The target is an Initiator Rep protein domain-containing protein from Enterococcus, and the sequence used here may represent a single domain of it. Its binding site combines a helical surface, where hydrophobic and charged side chains lie close together, with an adjoining loop that offers both nonpolar side chains and backbone hydrogen bonds.

Target sequence: MIYEIPMIRENEHLIFELMSRSTEDLLNEKTLTLYYLLRAARKAKDIFFREKDQERFTFFTKKNFIIENILLEREGCFPLSVSDAFLRKKQEEVQKFENNLVFKNRQKMSVLKIQ

The starting design is a minibinder of 94 residues: QTFDFEWDESAEEPSEEVFFRFAVELAKRFFVAAARALAADDDGGEKFVSLPPMSPSTIKLFRKLLRYGEKDEADGMFLRAIGEARARAAAALQ

Co-folded model of the target and the binder:
């Protein structure tokens, strides 16, 4: 059995990171990273719903709920869909606010290294 | 306007009933706002859920809810709260 499920491979690192993060970790997480985690949580919800895995669906529904509330507290809003264009805009905003923004983005910390 | 949820702040730890009612209200306002944002006629721009910020008292309860949610026993409460909120949001959008 060497068949890779496209969703698992595409989002494996983000879903793993989301599974390993406590609520306290999410509260301390950078806003840009929360947008990436929000997208991962929504994808995981959809996948486990289709697989009829109620426990994992519930788990990622809870994660999704938590992240949305944190973003509302911080930003006053959150997007209905997290597009690549939206994430690029947010990444550009982080570059403009180098001292005030959480510099963790996605899993690619080295991409935004300020030298 | 701010979102303010009344609770007994003098209690050392809120009861699960308080957490349940609060989680229902949080999720309901999300579902209603999301549905209205999707129904809004716009020029095809990205859609956002925007809601009033929480009052300081409500933020305090929110932080406690998140800590309570780290307990495995809270998962059932969250699932019930989300289901109840979806039903209430559907009624409110009538």
């Amino acid at each position: 059995m060497i068949y890779e499920i496209p969703m698992i491979r595409e989002n494996e690192h983000l879903i793993f990171e989301l599974m390993s993060r406590s609520t306290e970790d999410l509260l301390n997480e950078k806003t840009l990273t929360l947008y990436y985690l929000l997208r991962a949580a929504r994808k995981a919800k959809d996948i486990f719903f289709r697989e009829k895995d109620q426990e994992r669906f519930t788990f990622f529904t809870k994660k999704n709920f938590i992240i949305e509330n944190i973003l509302l507290e911080r930003e006053g809003c959150f997007p209905l869909s997290v597009s690549d264009a939206f994430l690029r805009k947010k990444q550009e905003e982080v570059q403009k606010f180098e001292n005030n923004l959480v510099f963790k983005n996605r899993q690619k910390m080295s991409v935004l290294k300020i030298q | 306007q701010t979102f303010d949820f009344e609770w007994d702040e003098s209690a050392e730890e809120p009861s699960e009933e308080v957490f349940f009612r609060f989680a229902v209200e949080l999720a309901k306002r999300f579902f209603v706002a999301a549905a209205r944002a999707l129904a809004a006629d716009d020029d095809g721009g990205e859609k956002f859920v925007s809601l009033p910020p929480m009052s300081p008292s409500t933020i305090k309860l929110f932080r406690k809810l998140l800590r309570y949610g780290e307990k495995d026993e809270a998962d059932g409460m969250f699932l019930r709260a989300i289901g109840e909120a979806r039903a209430r949001a559907a009624a409110a959008l009538q």

All structures and binding outcomes described here come from computational prediction, and none has been measured experimentally.

In the starting complex, binder loop residues 46 to 51 run alongside target residues G76 to L80. Helix 1 of the binder reaches both this target loop and the helical surface around target F65. Helices 2 and 3 cover more of that surface and form salt bridges with target E73 and K62, respectively. Each mutant is made from, and compared with, the best design so far, called the incumbent.

## K47H

Binder K47 lies in a loop, resting against target L80 and sharing a backbone hydrogen bond with it. Histidine in its place is predicted to leave binding about the same, so the starting design remains the incumbent. H47 keeps both interactions. A hydrogen bond between main chains needs no particular side chain, which probably explains the tolerance.

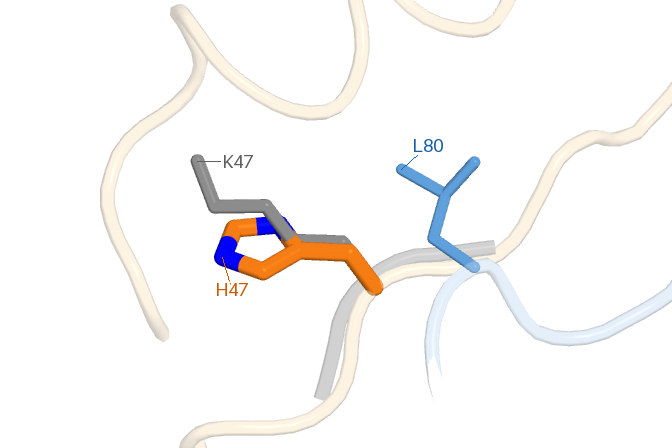
K47H beside target L80, with the old side chain in gray, the new one in orange and the target residue in blue. Dashes in these pictures mark polar contacts in a single prediction; the description keeps to bonds found in a majority of the models.

## F3L

F3L alters a loop residue near the binder's N terminus that has no persistent contact with the target. Predicted binding is essentially unchanged, and the substitution is set aside. L3 likewise finds no steady partner. Elsewhere, binder F30 loses contact with target E68, apparently at little cost.

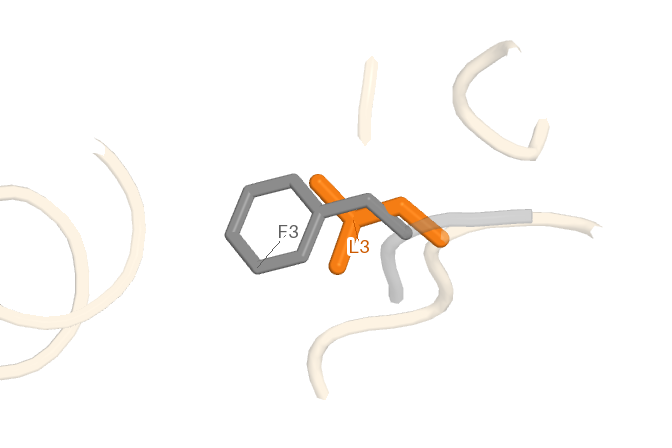
F3L, with no target residue near enough to be drawn.

## G69D

In binder helix 2, G69 forms a hydrogen bond from its backbone to target K62. Introducing aspartate has no appreciable effect on predicted binding, and the incumbent stands. D69 instead makes a salt bridge with the same lysine. The attraction may only offset the cost of partly removing water from the charges, particularly as binder D75 already pairs with target K62.

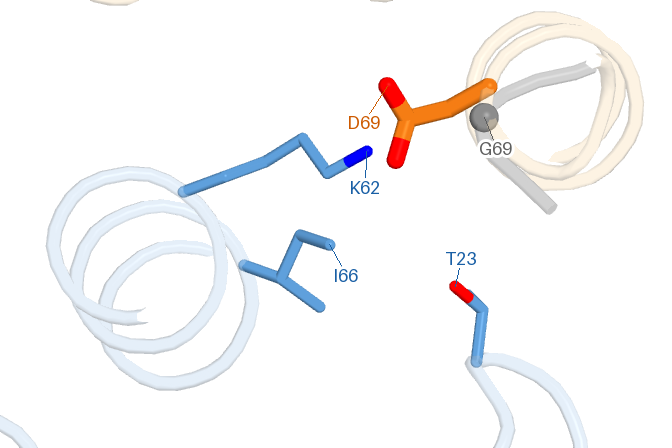
G69D with target T23, K62 and I66.

## A27P

A27P places proline in binder helix 1, where the alanine only grazes target F65. This mutant is predicted to diminish binding and is discarded. No reliable model of the complex emerges, so its contacts cannot be read. Proline lacks the amide hydrogen needed for helical hydrogen bonding, making a disturbed helix a likelier cause than the loss of so marginal a contact.

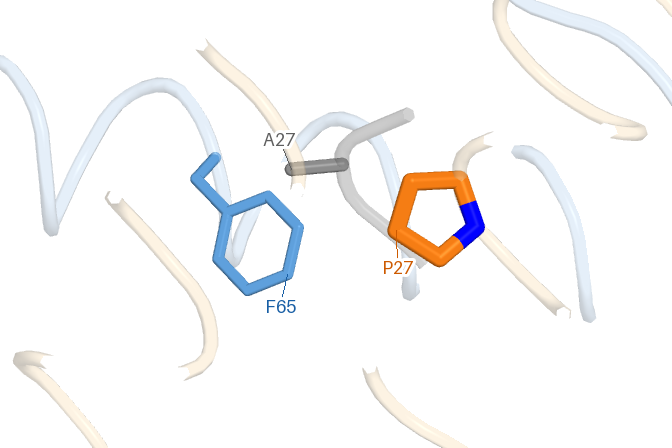
A27P next to target F65.

## F48V

Binder loop residue F48 lies against target C77, F78, P79 and F86. When it is reduced to valine, modelled binding holds level, and the incumbent is retained. V48 no longer reaches target F86 but still meets the other residues. A smaller hydrophobic group thus seems sufficient to cover this part of the target loop.

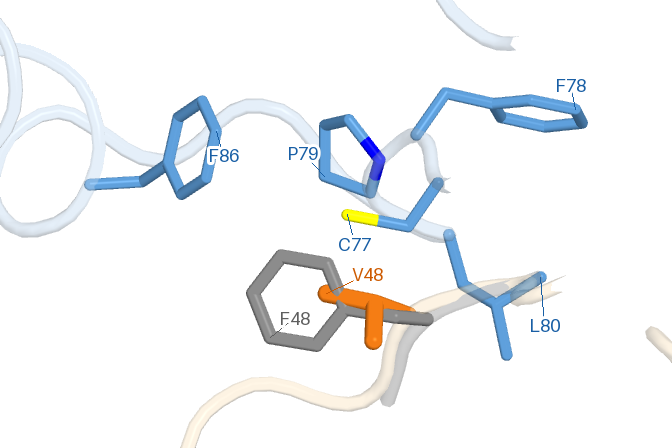
F48V among target C77, F78, P79, L80 and F86.

## L26Y

L26Y exchanges a leucine of binder helix 1, in contact with target F65, for a larger aromatic residue bearing a hydroxyl. It is predicted neither to boost nor to diminish binding and is not carried forward. Y26 touches target N69 instead and hydrogen bonds to it. Meanwhile, binder F30 loses target E68 and N69, and binder L66 loses target T23, so gains and losses may cancel.

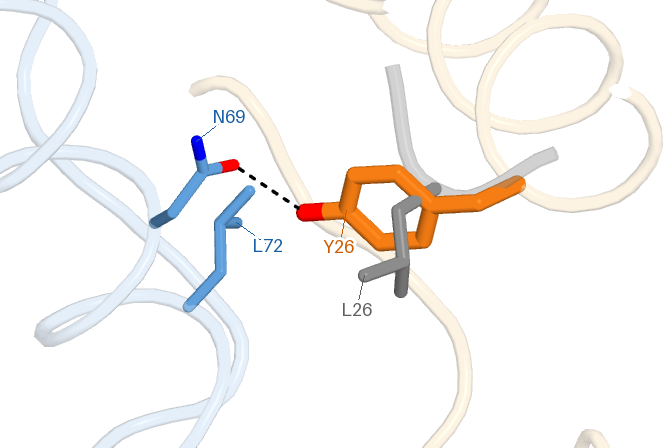
L26Y with target N69 and L72, the old binder superimposed on the new pose.

## F78L

The binder's own F78, in helix 3, sits against target K62 and F65. With leucine here, predicted binding is much as before, and phenylalanine stays. L78 keeps the contact with target K62 but not F65, while binder L66 separates from target L27. An aromatic ring therefore appears dispensable when another sizeable nonpolar side chain takes its place.

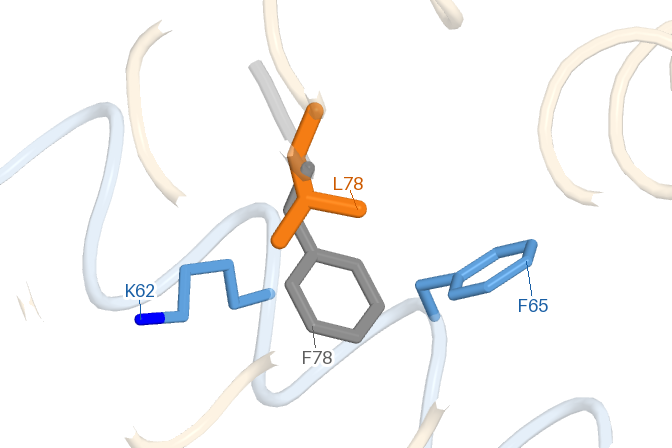
Binder F78L beside target K62 and F65.

## L51K

Binder loop residue L51 contacts target L72 and shares a main-chain hydrogen bond with target G76. Replacing it with lysine is predicted to diminish binding, so leucine is kept. The mutant cannot be placed on the target with confidence. Plausibly, a charged amino group is poorly accommodated where two leucines had met, and it unsettles this end of the paired loops.

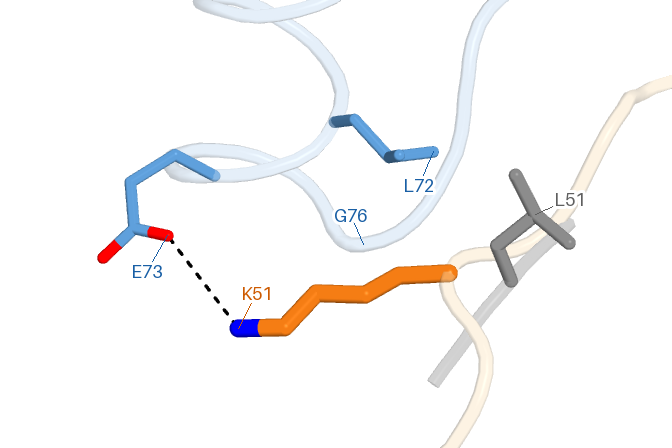
L51K with target L72, E73 and G76.

## F78E

F78E puts glutamate in binder helix 3, in place of the ring that meets target K62 and F65. The prediction is diminished binding, and the incumbent is unchanged. There is no dependable bound structure to inspect. Although glutamate could in principle pair with the lysine, burying a carboxylate beside target F65 probably costs more than such a pair would return.

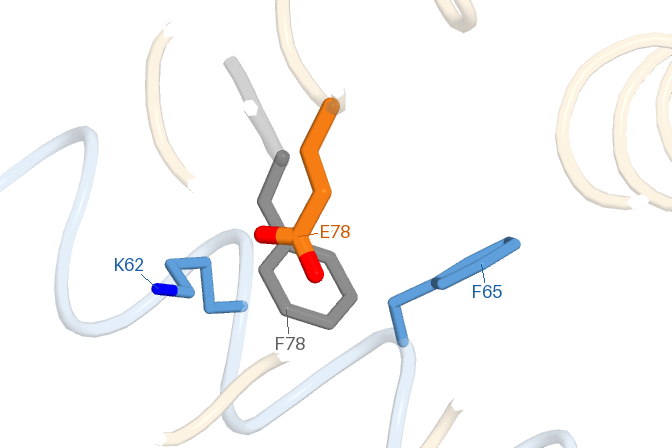
Binder F78E beside target K62 and F65.

## F78D

Aspartate, a shorter acid, now replaces the same binder phenylalanine against target K62 and F65. It too is predicted to diminish binding and is dropped. Again the binder's placement is uncertain. Since leucine is tolerated and neither acid is, the position seems to need nonpolar character, whether for the interface or for the binder's own fold.

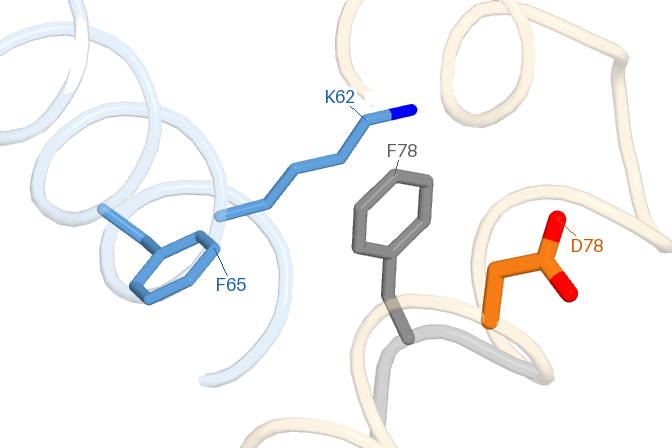
Binder F78D beside target K62 and F65.

## F62T

In binder helix 2, F62 presses against the polar target residues N69 and E73. Substituting threonine is predicted to boost binding greatly, and this mutant becomes the incumbent.

T62 touches only target N69, but the interface adjusts around it. Binder F30 and L65 both gain contact with target F65, and binder E46 trades its hydrogen bond to target S83 for a salt bridge with target K89. Binder F30 leaves target E68, and the backbone bond between binder L51 and target G76 is lost. One reading is that the bulky ring suits its polar neighbours poorly, and that a small, polar replacement lets the helices settle around target F65.

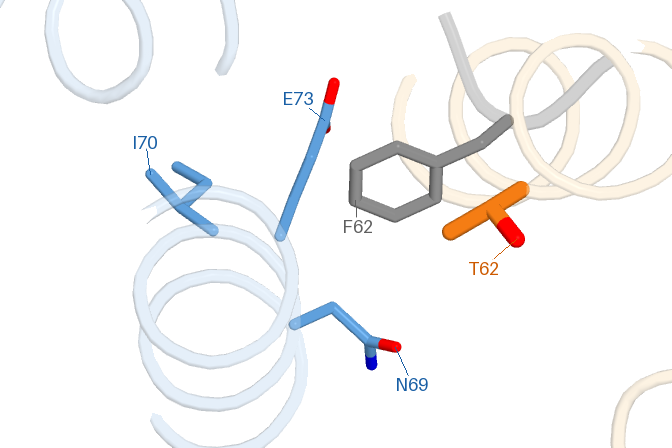
F62T with target N69, I70 and E73.

## G69I

On the F62T background, G69I adds a branched hydrophobic side chain to binder helix 2, where glycine offers only a backbone hydrogen bond to target K62. The substitution is predicted to boost binding, making F62T/G69I the incumbent.

I69 preserves that bond and nestles against target F65 and I66. Binder E46 also returns from target K89 to S83. The gain probably comes from covering nonpolar surface that glycine cannot reach. Aspartate, tested on the earlier background, is ill suited to that role, consistent with its neutral result.

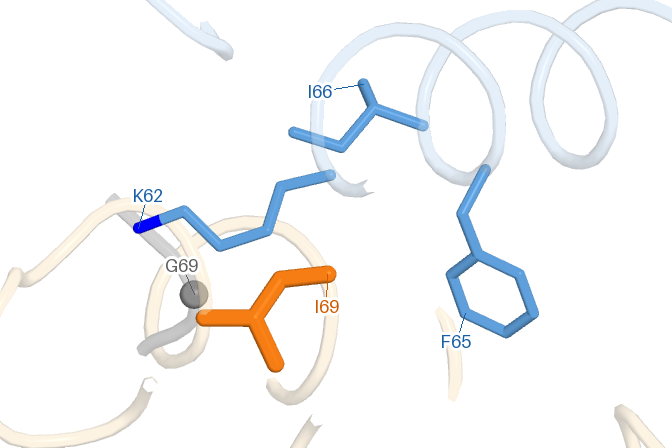
G69I with target K62, F65 and I66.

## F30L

In the incumbent, F30 of binder helix 1 spans target F65, N69, L72 and F78. Changing it to leucine makes little difference to predicted binding, and the mutant is not adopted. L30 retains only target F78, while binder S50 picks up a contact with target C77. The ring may contribute less than its broad reach suggests, or the new loop contact may compensate.

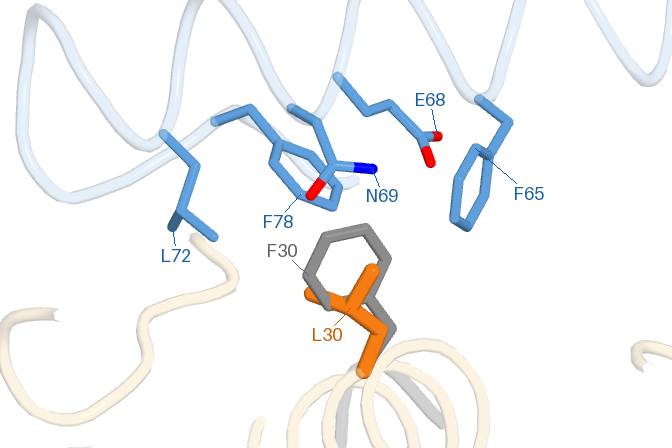
F30L among target F65, E68, N69, L72 and F78.

## K71Q

K71Q removes a positive charge from the loop between binder helices 2 and 3, at a residue whose backbone hydrogen bonds to target K62. Computed binding stays about level, leaving the incumbent in place. Q71 makes the same bond, which suggests that the position of the main chain matters more here than the charge.

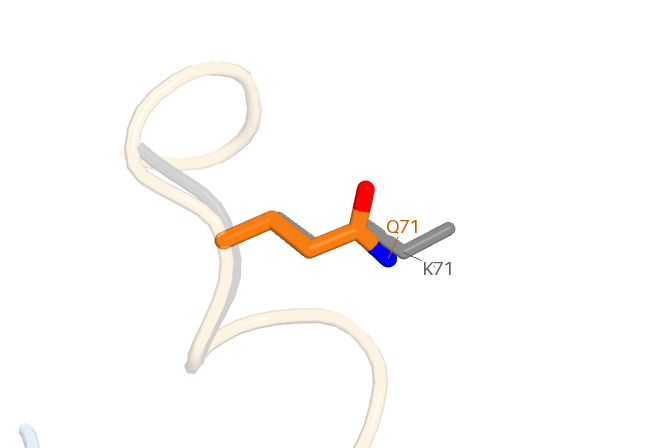
K71Q, with no target residue close enough to appear.

## D75A

D75 of binder helix 3 touches target T58 and forms a salt bridge with target K62. Truncation to alanine is predicted to have little effect on binding, and aspartate is retained. A75 merely brushes the two target residues. As with G69D, a charge pair with this lysine appears to bring little net benefit, perhaps because water solvates the separated charges about as well.

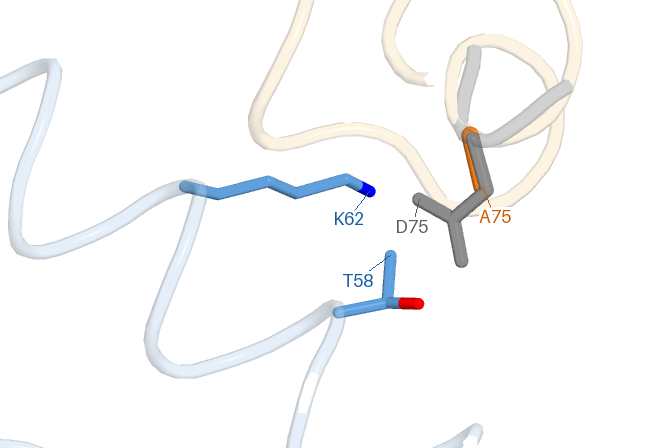
D75A with target T58 and K62.

## L66M

Binder L66, in helix 2, now lies against target F65, I66 and N69, with a backbone hydrogen bond to target T23. Methionine at this position gives comparable predicted binding and is not taken up. M66 keeps the hydrogen bond and target I66, exchanging its other partners for target I70, while binder I69 gains packing against target K62. The flexible side chain seems to find an equivalent hydrophobic fit.

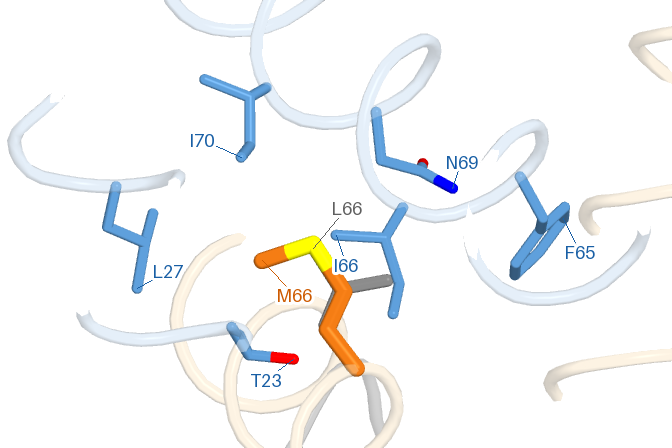
L66M among target T23, L27, F65, I66, N69 and I70.

## F30P

F30P introduces proline into binder helix 1, removing the ring that contacts target F65, N69, L72 and F78. Binding is predicted to remain about the same, and the incumbent holds.

P30 touches only target F78. Binder L26 gains target N69 as binder T62 loses it, binder I82 reaches target F65, and binder L51 recovers its backbone bond with target G76. These adjustments may make up for the missing ring, but the contacts do not explain why proline is tolerated here and not at binder position 27.

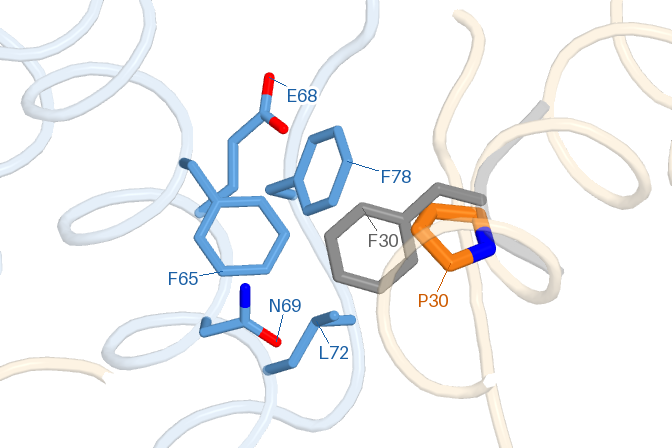
F30P among target F65, E68, N69, L72 and F78.

## The final design and the target's preferences

The best design of the series is F62T/G69I, which has a confidently modelled interface and is predicted to bind far better than the starting design.

Final sequence: QTFDFEWDESAEEPSEEVFFRFAVELAKRFFVAAARALAADDDGGEKFVSLPPMSPSTIKLTRKLLRYIEKDEADGMFLRAIGEARARAAAALQ

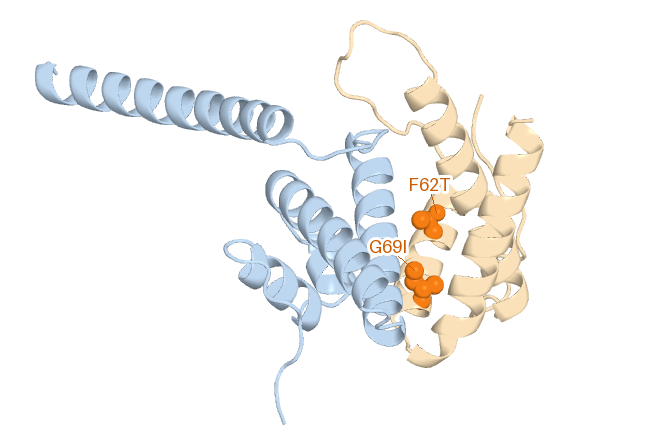
The whole final complex, with the target in pale blue, the binder in pale orange and the side chains from F62T/G69I as orange spheres.

The predictions favor a binder that surrounds target F65 and I66 with nonpolar side chains. Binder L26, F30, L65, L66, I69 and F78 all meet target F65, and binder L66 and I69 also cover target I66. At binder position 69, hydrophobic isoleucine is preferred to glycine, whereas at position 62, facing target N69, small and polar threonine is strongly preferred to phenylalanine. Binder positions 26, 30 and 66 accept the replacements tested, at least singly.

Along the target loop, the favored design pairs the backbones of binder K47 and V49 with target L80 and F78, supported by hydrophobic residues at binder positions 38, 48, 49 and 51, with valine sufficing at 48. Binder R63 and R67 form salt bridges with target E73 and E24, although their contribution is untested, and adding or removing a salt bridge to target K62 makes little predicted difference. The changes to avoid, according to the predictions, are proline at binder position 27, lysine in place of the leucine at 51, and an acidic side chain at 78.